Student: The target is a hemerythrin-like domain-containing protein from Elstera: MSNPAATARFRVQHGEIEMLLQAVERQLRVPGWATAPQALRESFTQLSAKLRIHLALEDDALYPRLATHADGNLRALAQQYQQEMSGIRQTYEAFLAEWLHSNRFSQEASAFTAAATDLFKTLRARFHREDTRLYPMADAAA

The starting minibinder is: DEEDRREEILEKILIVLDKIEERIAVVRDKGADEDDDEDREDFDEVVEYIERVREFAARVFVRQV

Predicted starting complex, target first:
């Protein structure tokens, strides 16, 4: 019998973050956004807060617990994902430092949009793998 | 719900820290004193403190969950 409450919080966070990713993407599609970029900064500030909390809870609490779990299949999958995806948190912070801790993002709007698109693809891939593989297995083992 | 409230408080703290860090970066970028490396070092130090506060707040929050 699975216990969907075990990962329910993390799934809610994925939904909230997805809405914020879409909000940023909508701002990036506004023609001329770079000439008045404060709305985009606000969208990133909201995204960053949610994402930082989510990744801290996952990387510092959830994954360590699952990577030492008694269920060998769950343990192995958690260890695999931890190894493959633990750098995403640092990648996100480096992206903010490079682009948003200055005016570079609005000065080089096309390059920024490409970099943000690649970053969001990486985030969505992590969420998808967790939603479709890790979380169901964690719920079943709970 | 205590966990939801703690998460909301942390979220607000992180939003404020980001806004402060952004403001510092913009002010540093506008500083036109070409030969004043001391100001640049001061801004870098403040940004480092902001990062320390962010990391500490997240660590405390995770331990309570």
């Amino acid at each position: 019998m699975s216990n969907p409450a075990a990962t329910a919080r993390f799934r809610v966070q994925h939904g909230e973050i997805e809405m914020l990713l879409q909000a940023v993407e909508r701002q990036l599609r506004v023609p001329g956004w770079a000439t008045a970029p404060q709305a985009l900064r606000e969208s990133f500030t909201q995204l960053s807060a949610k994402l930082r909390i989510h990744l801290a809870l996952e990387d510092d609490a959830l994954y360590p617990r699952l990577a030492t779990h008694a269920d060998g299949n769950l343990r192995a999958l958690a260890q695999q994902y931890q190894q493959e995806m633990s750098g995403i948190r640092q990648t996100y912070e480096a992206f903010l430092a490079e682009w948003l801790h200055s005016n570079r993002f609005s000065q080089e709007a096309s390059a920024f949009t490409a970099a943000a698109t690649d970053l969001f693809k990486t985030l969505r891939a992590r969420f998808h793998r967790e939603d479709t593989r890790l979380y169901p297995m964690a719920d079943a083992a709970a | 719900d205590e966990e939801d409230r703690r998460e909301e408080i942390l979220e607000k703290i992180l939003i404020v820290l980001d806004k402060i860090e952004e403001r510092i970066a913009v002010v540093r970028d506008k500083g036109a004193d070409e030969d004043d490396d001391e100001d640049r070092e001061d801004f870098d130090e403040v940004v480092e403190y902001i990062e320390r506060v962010r990391e500490f707040a997240a660590r405390v929050f995770v331990r309570q969950v």

All structures and binding outcomes here are a model's predictions, not measurements.

The first design makes the replacements E7L and R54M. What happens?

Tutor: Binder E7 forms a salt bridge with target R9, touches I53 and lies near the like-charged E16, while binder R54 rests against target R52. Computed binding goes down sharply. The model cannot place the binder reliably, and neither replacement can be blamed alone.

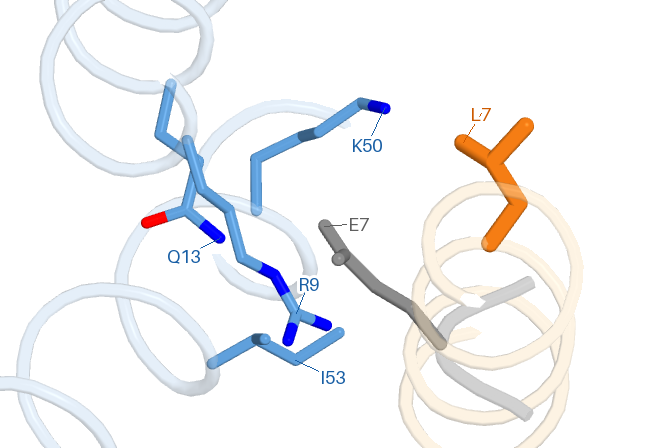
E7L, overlaid on the earlier pose, with the old side chain gray, the new one orange and target R9, Q13, K50 and I53 blue. Here and below, any dashes link polar atoms that lie close in one sampled model; the description keeps to bonds found in a majority of the models.

Student: What about E11W with F61D?

Tutor: E11 pairs with target K50, and F61, on the second helix, covers target I53 and L57. This is expected to be a much weaker binder, with no dependable pose. A charge against that hydrophobic patch may be costly, as may the tryptophan's bulk.

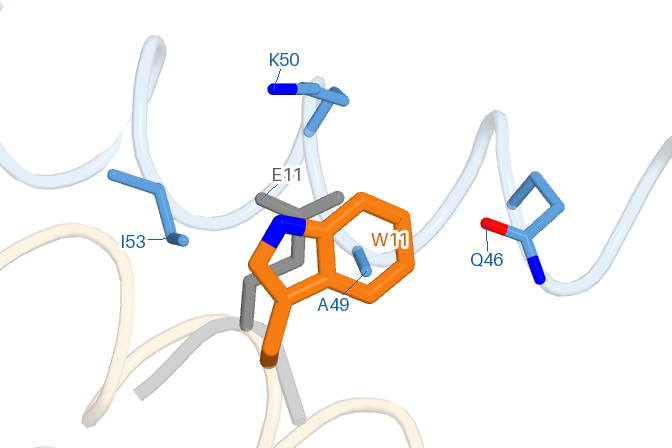
E11W, overlaid on the earlier pose, near target Q46, A49, K50 and I53.

Student: And R54Y alone?

Tutor: R54 lies against target R52, although both are positive. The design is far less likely to bind, by the model, and its placement is uncertain. Removing an apparent repulsion does not help, and the contacts don't explain why.

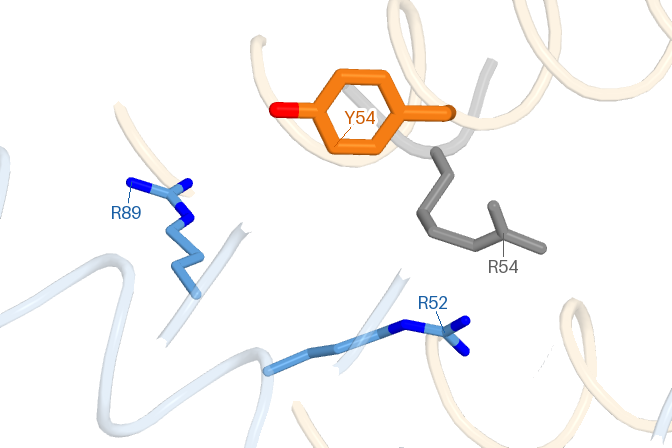
R54Y, overlaid on the earlier pose, near target R52 and R89.

Student: How does E7V with V65K fare?

Tutor: E7 meets target R9 and I53, and the terminal V65 touches target L57. Computed binding goes down. V7 keeps I53 but loses the salt bridge, and K65 finds no lasting partner; either loss could matter.

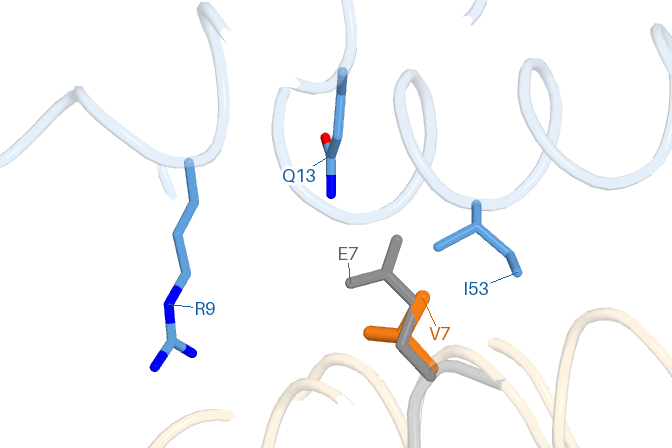
E7V beside target R9, Q13 and I53.

Student: What do L10W and E11L do?

Tutor: On the first helix, L10 touches target I53 and E11 pairs with target K50. A much weaker binder is expected. No reliable arrangement emerges; tryptophan may crowd I53, though its effect is not isolated.

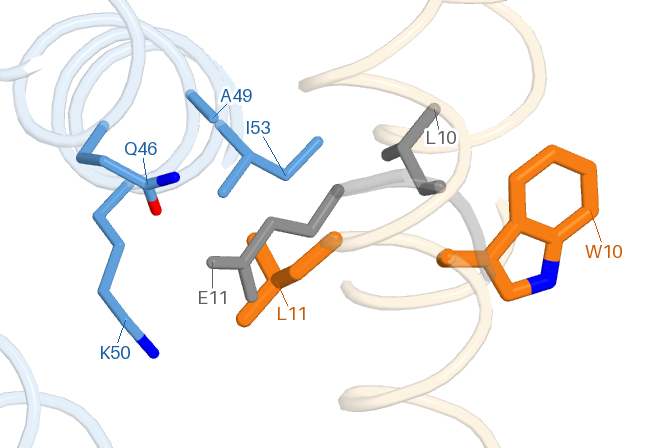
L10W and E11L beside target Q46, A49, K50 and I53.

Student: And E22D?

Tutor: E22 lies against target R41 in a salt bridge. Computed binding goes up, and this becomes the current lead. D22 keeps those interactions, binder D29 gains a hydrogen bond to target N103, and binder K19 eases away from target T45. The shorter acid may let this end of the helix settle closer.

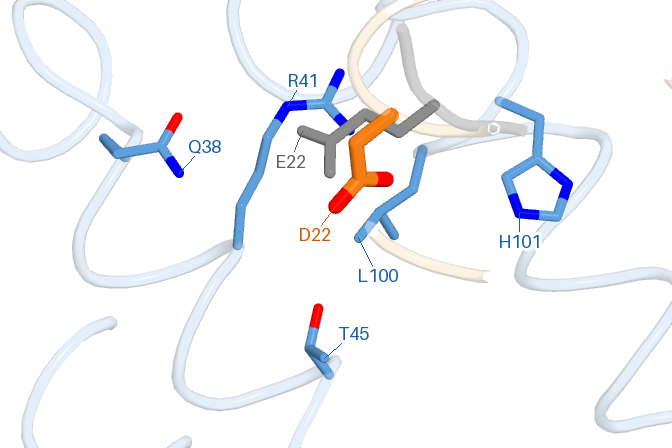
E22D beside target Q38, R41, T45, L100 and H101.

Student: With D22 carried forward, what does E21W do?

Tutor: E21 touches target H101 and hydrogen-bonds to it. By the model, binding becomes far less likely, with no clear placement. The large ring probably fits poorly where a carboxylate accepts a hydrogen bond.

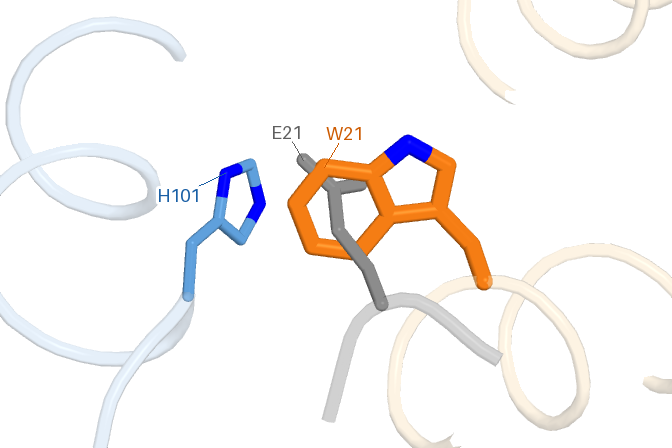
E21W beside target H101.

Student: What about A25S?

Tutor: A25 also rests against target H101. The design is expected to be a weaker binder. Yet S25 keeps that contact, and hydrogen bonds form from binder S25 and R28 to the backbone of H101, and from binder D29 to that of target N103. They may not repay the cost of taking polar groups out of water.

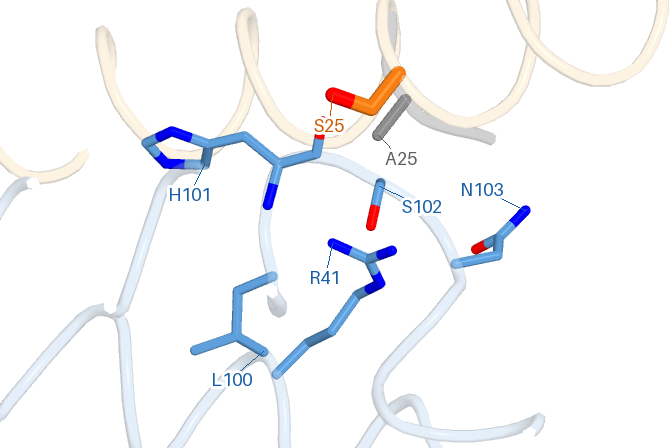
A25S beside target R41, L100, H101, S102 and N103.

Student: And R23A?

Tutor: R23 has no persistent contact with the target. Computed binding stays about level, so the current lead stands. A23 makes none either, which probably explains the tolerance, although binder D18 gains a hydrogen bond to target H101.

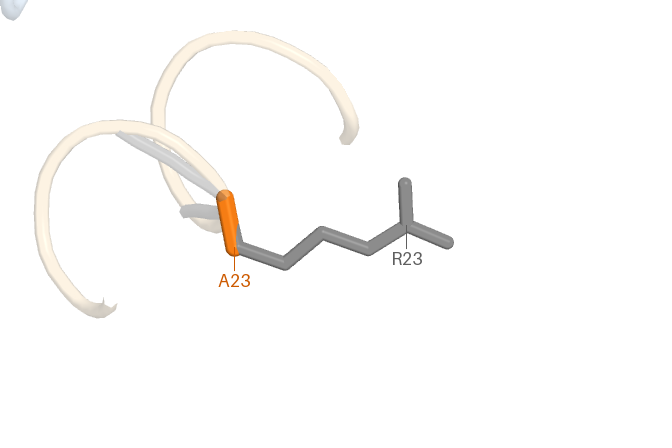
R23A, with no target residue close enough to draw.

Student: What happens with I15M and D18G?

Tutor: I15 sits against target T45 and A49, and D18 forms a salt bridge with target R52. Computed binding drops steeply, leaving no trustworthy pose. Glycine removes the charge and may loosen the helix, but methionine could contribute too.

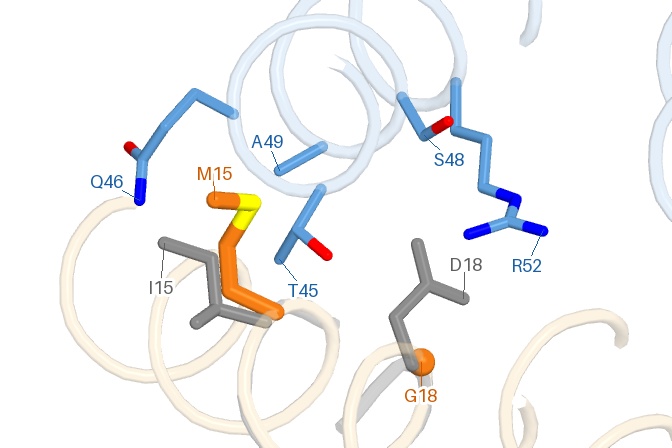
I15M and D18G, overlaid on the earlier pose, near target T45, A49 and R52.

Student: How about E11T with E21D?

Tutor: E11 pairs with target K50, and E21 hydrogen-bonds to target H101. The model makes this design less likely to bind. T11 only grazes target A49, K50 and I53, while D21 touches H101 without the hydrogen bond, perhaps for lack of reach. Binder E51 also comes near the like-charged target E93. These effects cannot be separated.

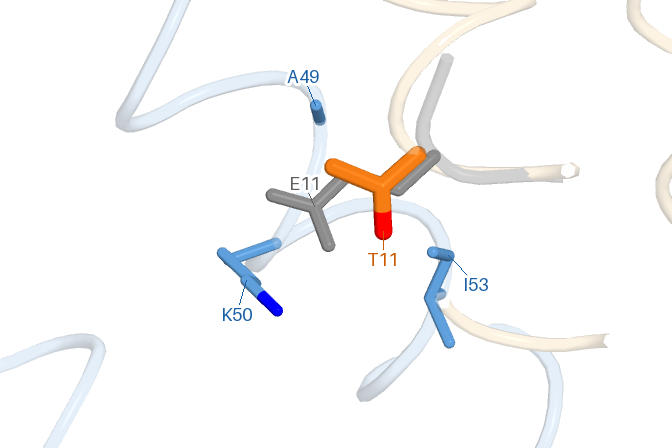
E11T beside target A49, K50 and I53.

Student: What does E7L do by itself?

Tutor: E7 has its salt bridge with target R9 and touches I53. This is expected to bind about as well as the current lead, which stays. L7 lies against target R9 and L57, while binder F61 loses target I53 and L57, and binder V62 loses target D60. New packing may offset the losses. This points toward R54M as the trouble in the first design, though that one lacks D22.

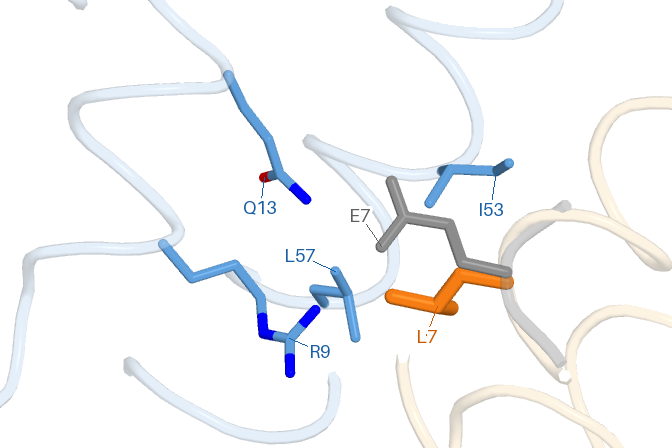
E7L beside target R9, Q13, I53 and L57.

Student: And D4N together with E7L?

Tutor: In the current lead, both acids form salt bridges with target R9. Computed binding hardly moves, and neither replacement is kept. N4 hydrogen-bonds to R9, L7 meets R9 and L57, and binder F61 and V62 lose the same contacts as before. Apparently R9 does not need these charges.

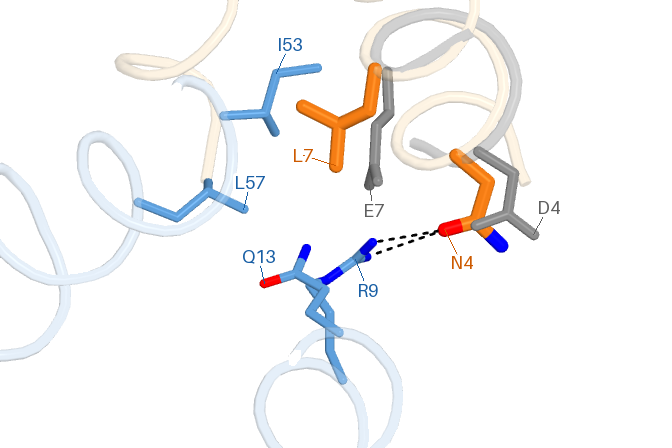
D4N and E7L beside target R9, Q13, I53 and L57.

Student: What about D22P with F61L?

Tutor: D22 pairs with target R41, and F61 covers target I53 and L57. The design is expected to be a far weaker binder, and the model settles on no pose. Proline removes the charge and probably distorts the helix, though the smaller side chain at 61 may also cost something.

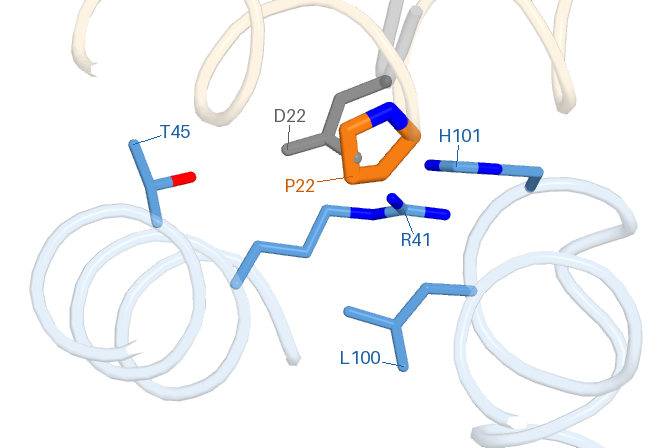
D22P, overlaid on the earlier pose, near target R41, T45, L100 and H101.

Student: And K19Y?

Tutor: K19 only brushes target E42 and T45 in the current lead. Computed binding goes down a long way. Y19 holds no steady contact, and such light contacts hardly explain so large a fall. A positive charge near E42 may matter.

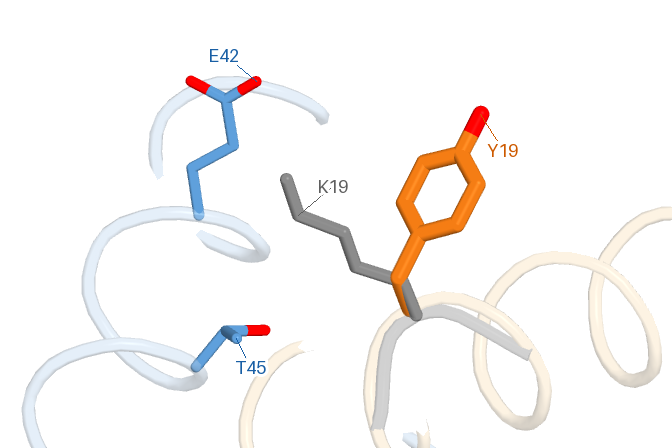
K19Y beside target E42 and T45.

Student: How do I15V and A58L fare?

Tutor: I15 touches target T45 and A49, while A58, on the second helix, scarcely reaches target A56. This is expected to be a stronger binder and becomes the current lead. V15 keeps only T45, and L58 nestles against target R52, I53 and A56. Leucine plausibly fills a gap, but the credit belongs to the pair.

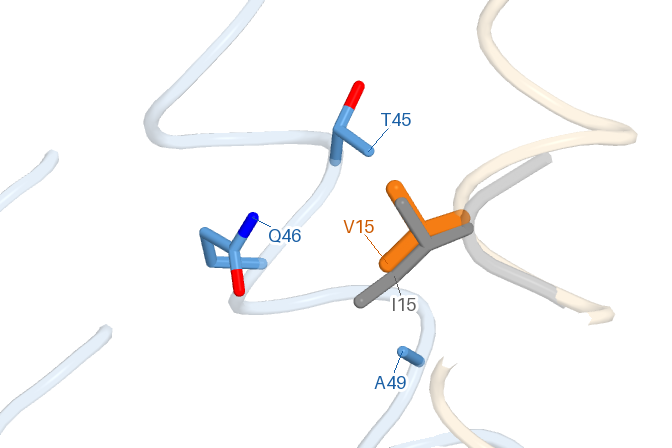
I15V beside target T45, Q46 and A49.

Student: Starting from that lead, what does E11A do?

Tutor: E11 now touches target I53 as well as pairing with K50. The design is about as likely to bind, by the model, so E11 stays. A11 skims target A49 and I53, and binder E7 gains a hydrogen bond to target Q13 while nearing E16. The K50 salt bridge seems dispensable, so the earlier losses may reflect the shapes of the replacements at 11 or the changes accompanying them.

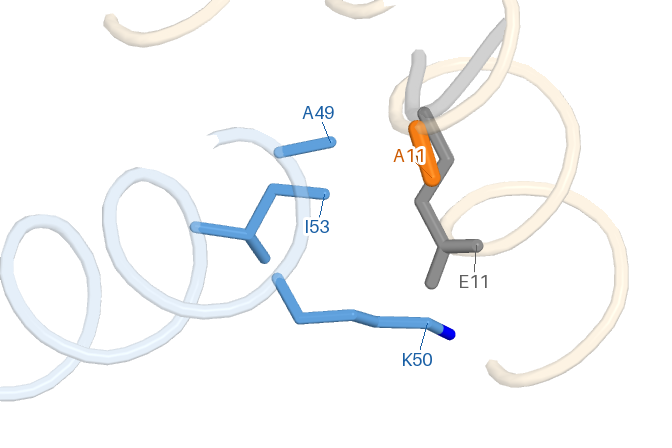
E11A beside target A49, K50 and I53.

Student: And K19R?

Tutor: In this lead, K19 forms a salt bridge with target E42. Computed binding is essentially unchanged, and K19 is retained. R19 preserves the bridge, and binder D18 gains contact with target T45. Either positive side chain seems to serve where tyrosine does not.

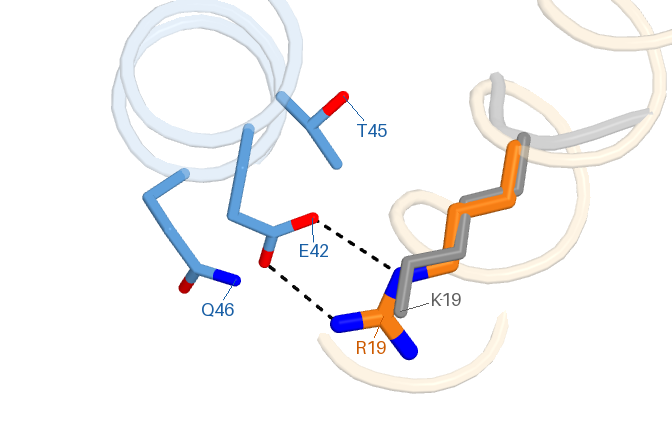
K19R beside target E42, T45 and Q46.

Student: Which design is best overall?

Tutor: The one carrying I15V, E22D and A58L, which is expected to be a much stronger binder than the start and has a confidently predicted interface: DEEDRREEILEKILVVLDKIEDRIAVVRDKGADEDDDEDREDFDEVVEYIERVREFALRVFVRQV

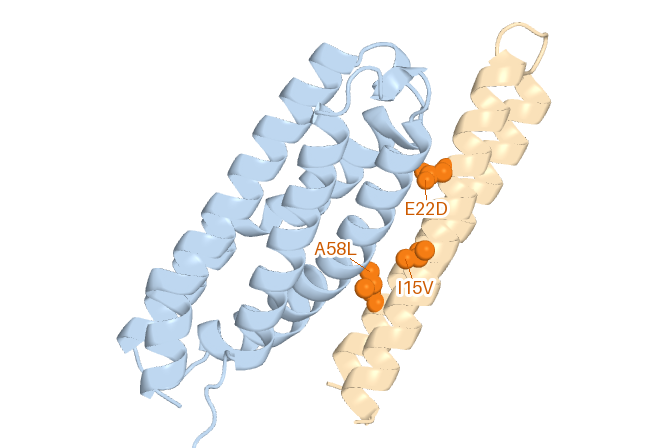
The final complex, with the target pale blue, the binder pale orange and the side chains that differ from the start as orange spheres.

Student: What does this target want from a binder?

Tutor: The predictions favor hydrophobic side chains over target A49, I53, A56 and L57, supplied by binder L10, L14, L58, F61, V62 and V65, with V15 against target T45.

Around that patch they favor matched polar partners: a short acid at binder 22 for target R41, glutamate at 21 for target H101, and lysine or arginine at 19 for target E42. Binder D18 and D29 meet target R52 and N103, though neither is tested alone. Alanine is preferred to serine at 25, and arginine is worth keeping at 54 despite its positive neighbor.

Binder positions 4, 7, 11 and 23 tolerate some neutral replacements. The predictions argue against aromatic rings at 19, 21 and 54 and, less certainly because the replacements come in pairs, against glycine or proline in the first helix and charges on the hydrophobic patch.